# Mutating a minibinder against an alpha/beta fold hydrolase

The target was an alpha/beta fold hydrolase from Alphaproteobacteria.

Target sequence: MITGDVQGPRDAPAIVFVHGLRQSRLIWSRQLADPALASFRLIRFDLRGHGDSDRPNDPAAYSDLTKWGDDLRAVLDGTRTERAIVVGWSLGGLVVGGYLHRHGSDRLAGLVLADAVTKLSPGLLTPLSANFARATASPDLAERVAATSDFLLACFEQPPSGADLQQMMVVNGMTPEAVAQGLSTPTPSDFDGDFTAFEQPLLLVHGAKDRLVRQAMSERMKGLKPSAQVSIFPDAGHSPFWEDAPRFNRELAVFAGKAFRR

Starting binder sequence: MRDVEYERLDERDREIVRQVVDVLRRLGLIRDGAQVFLVESDEDDDERFVFGILDPDGTARFVLFTQDEIDRLLRRAR

Here is the predicted structure of the unmutated complex.
Amino acid sequence: MITGDVQGPRDAPAIVFVHGLRQSRLIWSRQLADPALASFRLIRFDLRGHGDSDRPNDPAAYSDLTKWGDDLRAVLDGTRTERAIVVGWSLGGLVVGGYLHRHGSDRLAGLVLADAVTKLSPGLLTPLSANFARATASPDLAERVAATSDFLLACFEQPPSGADLQQMMVVNGMTPEAVAQGLSTPTPSDFDGDFTAFEQPLLLVHGAKDRLVRQAMSERMKGLKPSAQVSIFPDAGHSPFWEDAPRFNRELAVFAGKAFRR
Amino acid sequence: MRDVEYERLDERDREIVRQVVDVLRRLGLIRDGAQVFLVESDEDDDERFVFGILDPDGTARFVLFTQDEIDRLLRRAR
């Protein structure tokens, strides 16, 4: 069971948002609320293991990354979306990779990768990321709870406050540990061939202060896709779409507008 | 709440939709006054059933199921 929502004009060009690990479609609230994006059909969904989608407590449900790619295909089909800009944040980069691997690129008008994981490699992630991958799957309850909380805080240079932080923390806690356990044995672990074959417009967004995914991840992708546009957010951490939403949303609107005219 | 409209369904599929809607309502996933409808495409392999939900506040939601997921949902919720 995959759950999502749709906002905006029925016949408008579509943007599909793919959230990261331990969040939900609610993370995109600043995109859905911004007039700069109001002319697009905005589609967001909860990944399997997250939010209101099915959350099987089985690590085997999360080790085959192409299954999340199949879920994205089903969102496109179920919303009758012939072509979309896809925005993948963090883990959402691997979801897009799994999609491209199984389904190709014909349904994508363009791709935005925001602090996205595109290869599971120690040199492209931080030691802090590796510690969270281990500690959020710990059999010790106190270690697991603390690491789960600290992982969310590490997604931002300056964490949200008040109701936003409370909502994000609740959603973070709803994600079963089976997700992190399945991601410890991922297959495939990279999608270089699939990204190399992707010829539609590509925008690489990265927070310069990202403590989880090194900027080298986006630089490596730029090396694979020299035509990709790069946008570095000097004061953002792992979540530029939240931390500097006005800039991110303006850049997304311009990128999407150009991509759909092609 | 209004009845689900079955624009292109045969009798078997109408019964499945009714049962799924009843389960989603019992689980609290469909609120009072929400409109529920089926959106289906038979163009792709592994087609999923799409349940569109229009909440009273105007929010448009969707829920996607495979046939196997529907079968499990209907067994577990009875």

Every structure and outcome below was predicted by a structural model, and although plausible, none has been verified by measurement.

## The binder's fourth strand

The first candidate was L64G, and basically it pushed predicted binding downward. Neither the starting binder nor this variant settled into a reliable pose on the target, so there were no contacts to compare. Binder position 64 lay in the fourth strand, and glycine there removed a hydrophobic side chain and loosened the backbone, which generally suits a β-strand poorly. The starting sequence remained the baseline.

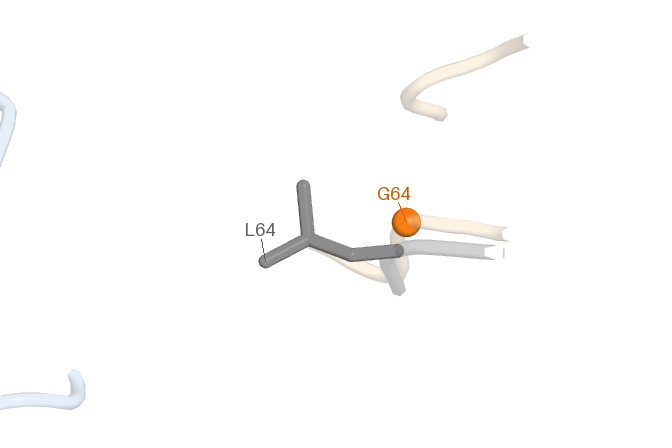
L64G with the old binder laid onto the new pose and no target residue near enough to draw; close-ups show the old side chain in gray, the new one in orange and target residues in blue. Only one of the repeated predictions is pictured each time, with dashes for its possible hydrogen bonds; a bond that most other predictions lack is treated as absent in the text.

All told, the A60W/F62Y/E69W variant was predicted to bind more weakly than the baseline. It put large aromatic side chains at binder position 60 in the fourth strand and position 69 in the second helix, and added a hydroxyl to the ring at position 62. The model still could not place the binder with confidence, so contacts offered no explanation. The mutations were dropped.

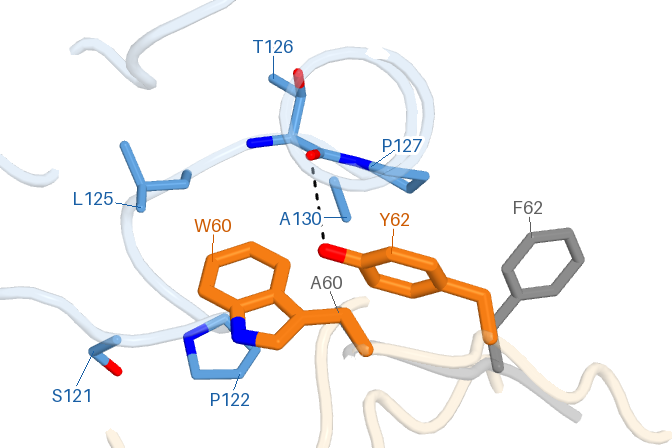
F62Y and A60W, with the old binder laid onto the new pose, near target S121, P122, L125, T126, P127 and A130.

With A60V/V63I in place, the binder appeared in the model to outbind the baseline. A defined pose emerged where there had been none: binder V60 made a backbone-to-backbone hydrogen bond with target V6, and binder I63 rested against target M1. The binder's fourth strand now ran along the target's N-terminal strand, pairing with it as in a β-sheet.

Valine favors strand geometry more than alanine does, and isoleucine offers a little more hydrophobic surface than valine. Either could have helped, but they were not tested separately. This candidate became the baseline.

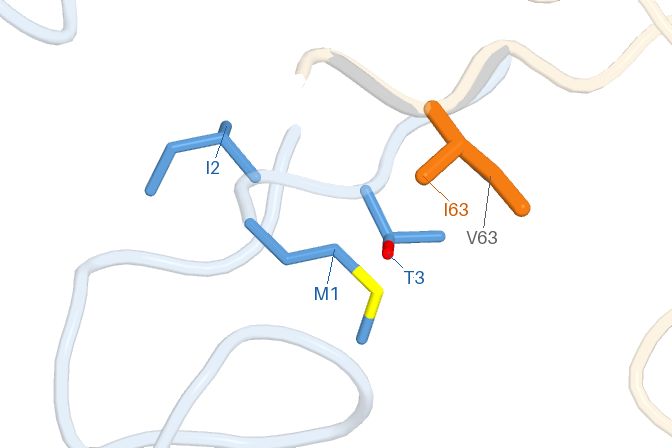
V63I beside target M1, I2 and T3.

## The sheet face and the target's N-terminus

Relative to the new baseline, E40M/E43T/R61E sharply lowered predicted affinity. The defined pose disappeared. Binder E40, in the second strand, had been hydrogen bonded to target R80 through a backbone group, while E43 had no consistent partner. Binder R61 had only grazed target G4, D5 and R25.

Reversing the charge at position 61 would have put a carboxylate near target D5, a possible source of repulsion. With three simultaneous changes, however, the cause remained open, and none was kept.

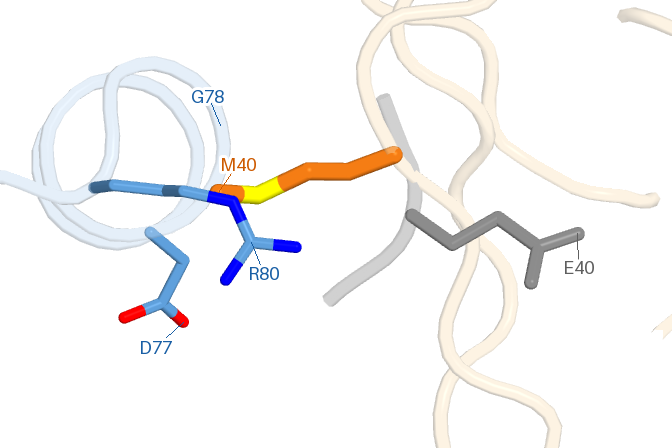
E40M, with the variant laid onto the earlier pose, near target D77, G78 and R80.

For mutant F62Q/I63A, predicted binding was greatly diminished. Binder F62 had made a backbone hydrogen bond with target G4, and it had nestled against G4, D5, V6, I43, F45, V75 and T79, a largely hydrophobic patch between the target's sheet and a helix. Binder I63 had covered target M1.

The variant had no dependable pose. Glutamine would have brought a polar amide into that patch, and alanine would have had little reach toward M1, so both changes plausibly cost packing. The baseline stood.

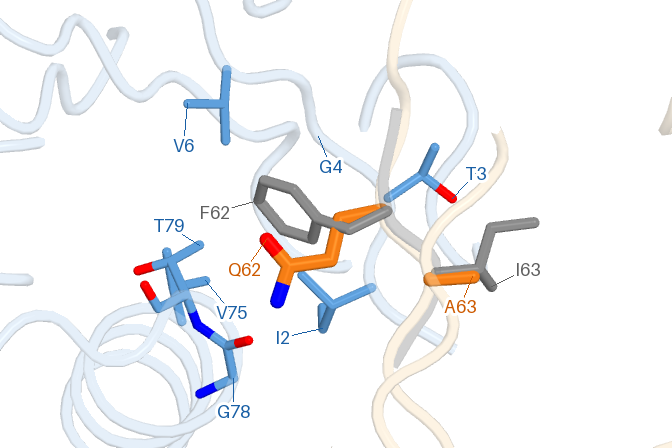
F62Q and I63A, with the variant laid onto the earlier pose, among target I2, T3, G4, V6, V75, G78 and T79.

Basically, F65M nudged nothing into a new contact, yet pushed predicted binding upward. Binder position 65, in the fourth strand, lay against target M1 both before and after the mutation. A flexible methionine may have fitted around the target's terminal residue more easily than a rigid ring, though the contacts did not establish this. F65M was carried forward.

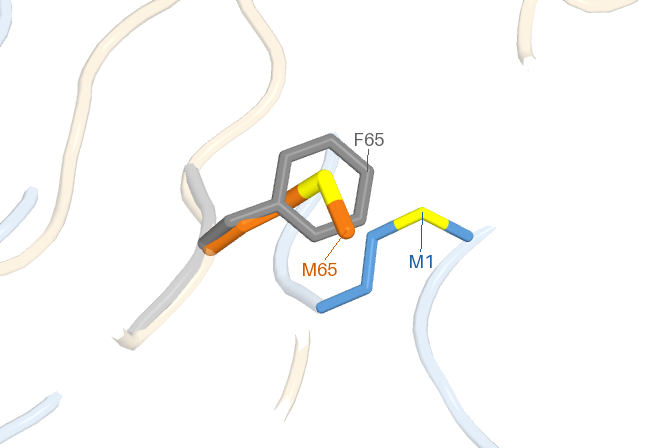
F65M beside target M1.

All told, the E40R/R48Q variant was expected to bind far more weakly. Binder R48, in the third strand, had formed a salt bridge with target D71 and leaned against D71 and A74 on the target's helix. Binder E40 had only brushed target R80. After the mutations the pose was no longer reliable.

Glutamine gave up the positive charge facing D71, while arginine at position 40 brought one toward R80. Both looked unfavorable, but this candidate could not show which mattered, and it was set aside.

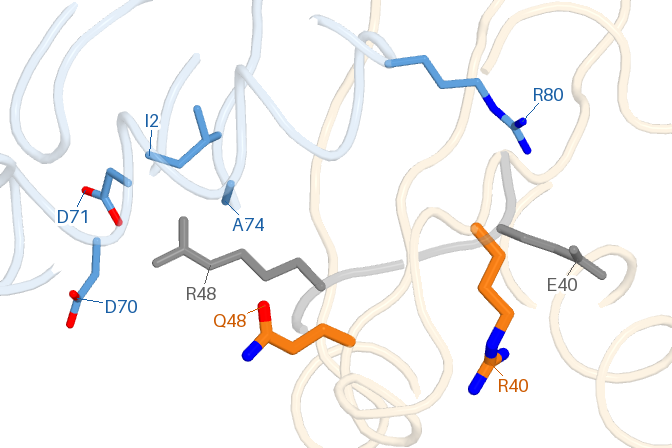
R48Q and E40R, with the variant laid onto the earlier pose, near target I2, D70, D71, A74 and R80.

With L29R in place, the binder was predicted to outperform the baseline. Binder L29, in a loop, had lain against target M1. The arginine instead reached the backbone of target D52 and formed a hydrogen bond there. A long, positively charged side chain probably suited this acidic target loop, and the new polar contact seemed to outweigh the lost packing. L29R joined the baseline.

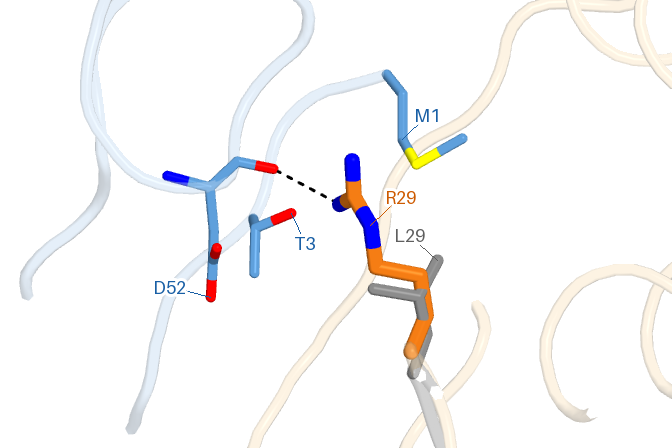
L29R near target M1, T3 and D52.

## Positions 60, 62 and 64 along the paired strand

Measured against that baseline in the model, L24E/V60D/L64E lowered affinity by a wide margin. Binder L64 had been hydrogen bonded, backbone to backbone, with target I2, and had packed against I2, A74 and V75. Binder V60 had paired with target V6, and L24, in the first helix, had made only glancing contact with target M1.

No convincing pose remained. Three hydrophobic residues had become acidic, and the glutamate at 64 would have faced a nonpolar surface with little to offset its charge. That was a likely contributor, though not an isolated one. The candidate was discarded.

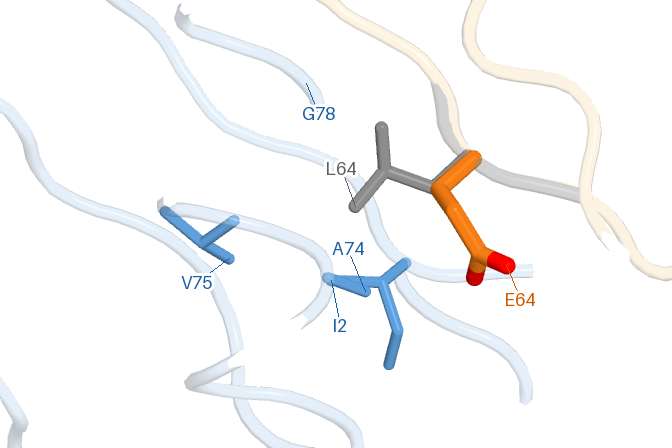
L64E near target I2, A74, V75 and G78.

Mutant F62S/L64H showed greatly diminished binding in the prediction. Binder F62 and L64 pointed from the same face of the strand, together covering target residues that included I2, V6, F45, A74 and V75. Serine was too small to replace the ring, and histidine was more polar than leucine. The model again lost the pose, and with it the backbone bonds to target G4 and I2, which suggested that strand pairing depended on side-chain packing. Neither mutation was retained.

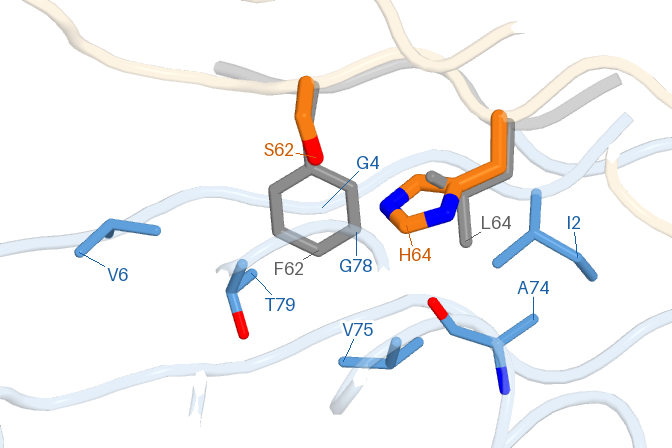
F62S and L64H, with the variant laid onto the earlier pose, among target I2, G4, V6, A74, V75, G78 and T79.

Basically, S41Y/F62H drove predicted binding steeply downward. Binder S41, in the second strand, had been in marginal contact with target D77, while F62 had filled its hydrophobic patch. The variant could not be docked with confidence. Histidine kept a flat ring, but a smaller one whose nitrogens need hydrogen-bonding partners that such a patch would struggle to supply. The bulky tyrosine at 41 may also have interfered. The baseline was unchanged.

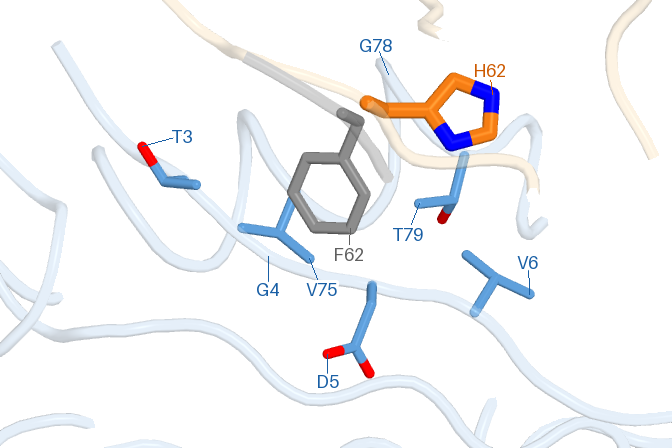
F62H, with the variant laid onto the earlier pose, among target T3, G4, D5, V6, V75, G78 and T79.

All told, the V60N/L64I variant bound more strongly in the model. Binder N60 kept the backbone hydrogen bond to target V6. Binder I64 kept the one to target I2 and still packed against A74 and V75, though no longer against I2. Elsewhere, binder R48 stopped packing against target D71.

The contacts therefore did not explain the gain. Isoleucine stayed hydrophobic and is well suited to strands, which may have helped, and position 60 evidently did not require a nonpolar side chain. Both mutations were carried forward.

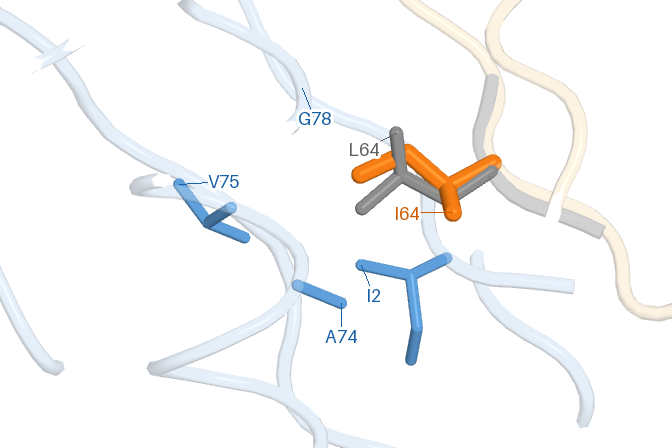
L64I beside target I2, A74, V75 and G78.

## The rim and the core of the interface

With D3L in place, the binder appeared in the model to roughly match the baseline. Binder D3, in the first strand, had only skimmed target R10 and R80, and the leucine found no lasting partner. Little seemed to be lost or gained at this peripheral position, and the mutation was not adopted.

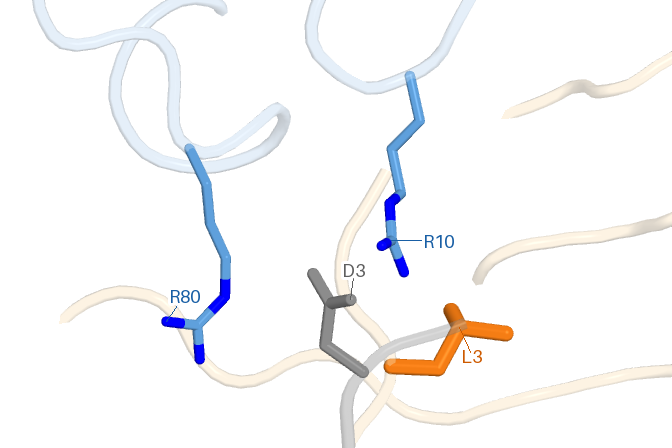
D3L near target R10 and R80.

Compared with the baseline, R61A/E69Q lowered predicted affinity. Binder Q69 kept the hydrogen bond that E69 had made to the backbone of target M1, and replaced a close like-charge approach to target D54 with a hydrogen bond. Binder A61 still grazed target G4 and D5 but no longer reached R25.

The change at 69 looked favorable, so these contacts did not account for the decline. Arginine at 61 may have contributed more than its light contacts implied, perhaps through attraction to target D5. Both mutations were dropped.

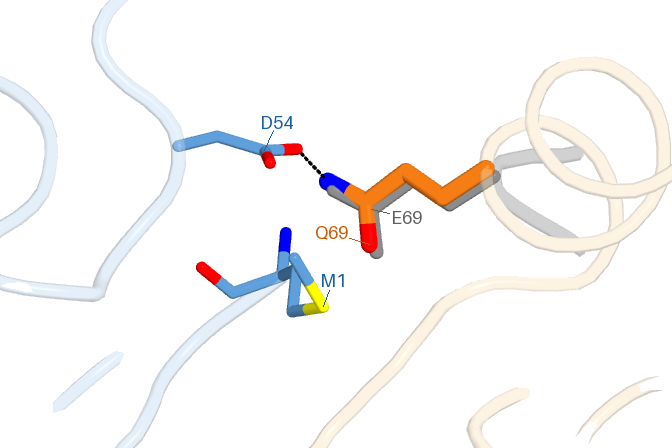
E69Q near target M1 and D54.

For mutant F62L, computed binding was greatly diminished. Binder L62 kept the backbone hydrogen bond with target G4 and still packed against G4, D5 and T79, but it lost V6, I43, F45 and V75.

This single mutation isolated position 62. Leucine was hydrophobic and preserved the pairing with G4, so the loss most likely came from leaving the deeper part of the patch unfilled. The site seemed to need the size and shape of the phenyl ring, and F62 stayed.

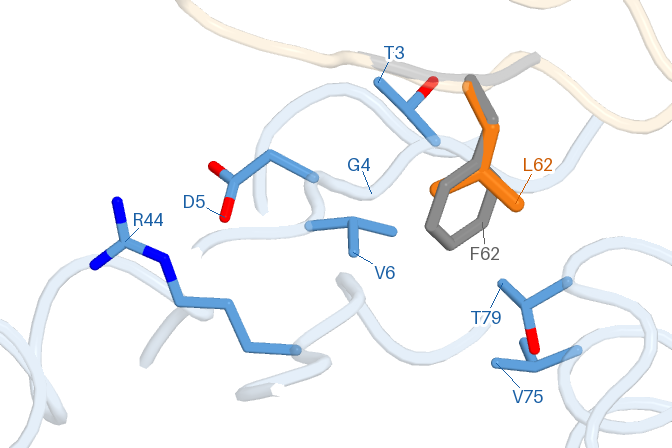
F62L among target T3, G4, D5, V6, R44, V75 and T79.

## Strands facing the target's helix

Basically, D3L/E40K/V50T pushed predicted binding upward. This time binder L3 packed against target D77 and R80. Binder K40 gave up the faint contact that E40 had with R80, and T50, in the third strand, sat against target G78 as valine had. Binder M1 also gained packing on target D77 and binder E5 on R80, while binder D46 came close to the like charge of target D70.

The binder's N-terminal segment thus seemed to have settled onto the end of the target's helix. Since D3L alone had been neutral, the gain presumably required one or both of the other mutations. All three entered the baseline.

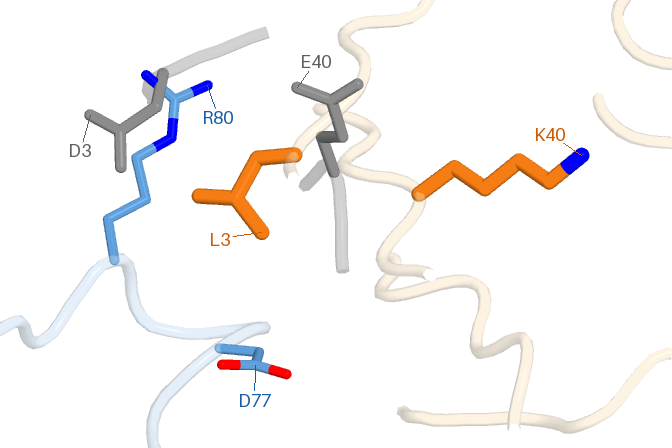
D3L and E40K, with the old binder laid onto the new pose, near target D77 and R80.

All told, the D46Y variant was predicted to bind about as well as the baseline. Binder D46, in the third strand, had sat near the acidic target D70, whereas tyrosine hydrogen bonded to target R102 and packed against H103. Binder S41 gained a hydrogen bond to target D77, and binder E43 lost its like-charge approach to that residue, but binder R48 lost its salt bridge with target D71. The gains and the loss may have cancelled, and D46Y was not kept.

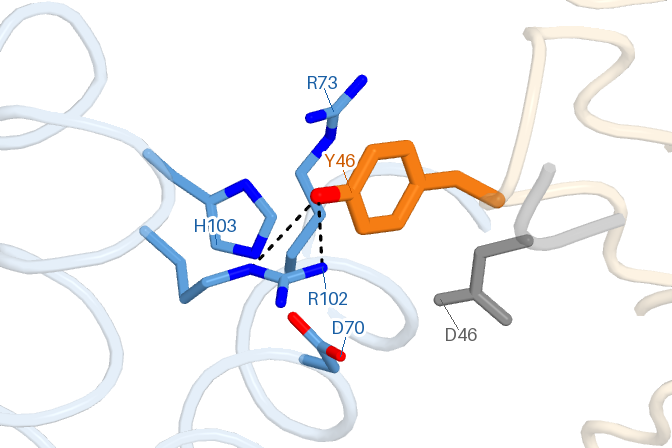
D46Y near target D70, R73, R102 and H103.

## The resulting interface

The best design carried D3L/L29R/E40K/V50T/V60N/V63I/L64I/F65M. It had a confidently modelled interface and was predicted to bind far better than the starting binder.

Final binder sequence: MRLVEYERLDERDREIVRQVVDVLRRLGRIRDGAQVFLVKSDEDDDERFTFGILDPDGTNRFIIMTQDEIDRLLRRAR

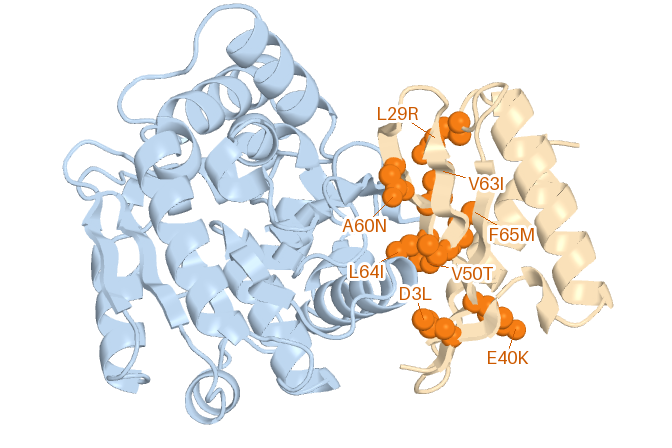
The whole final complex, with the target in pale blue, the binder in pale orange and side chains that differ from the start as orange spheres.

The predictions favored a binder that extends the target's sheet, with binder positions 60, 62 and 64 pairing through their backbones with target V6, G4 and I2. Position 62 called for phenylalanine, packed against target V6, I43, F45 and V75. Position 64 suited a branched hydrophobic residue against target A74 and V75, and isoleucine at 63 and methionine at 65 covered target M1. Position 60 accepted valine or asparagine.

Around that core, the favored design had charged partners for the target's charged rim: binder R29 with target D52, R48 with D71, E43 with R73 and E5 with R80. Binder M1, L3 and T50 added packing along target D77, G78 and R80. Only R29 among these was shown to help by a single mutation, and relieving like-charge pairs did not by itself guarantee a predicted gain.

The predictions disfavored smaller or more polar replacements for F62, and glycine or polar residues at 64. Candidates that removed R61 or R48 also fared worse, although always alongside other mutations. Above all, the model favored keeping the strand paired and the hydrophobic patch beside it filled.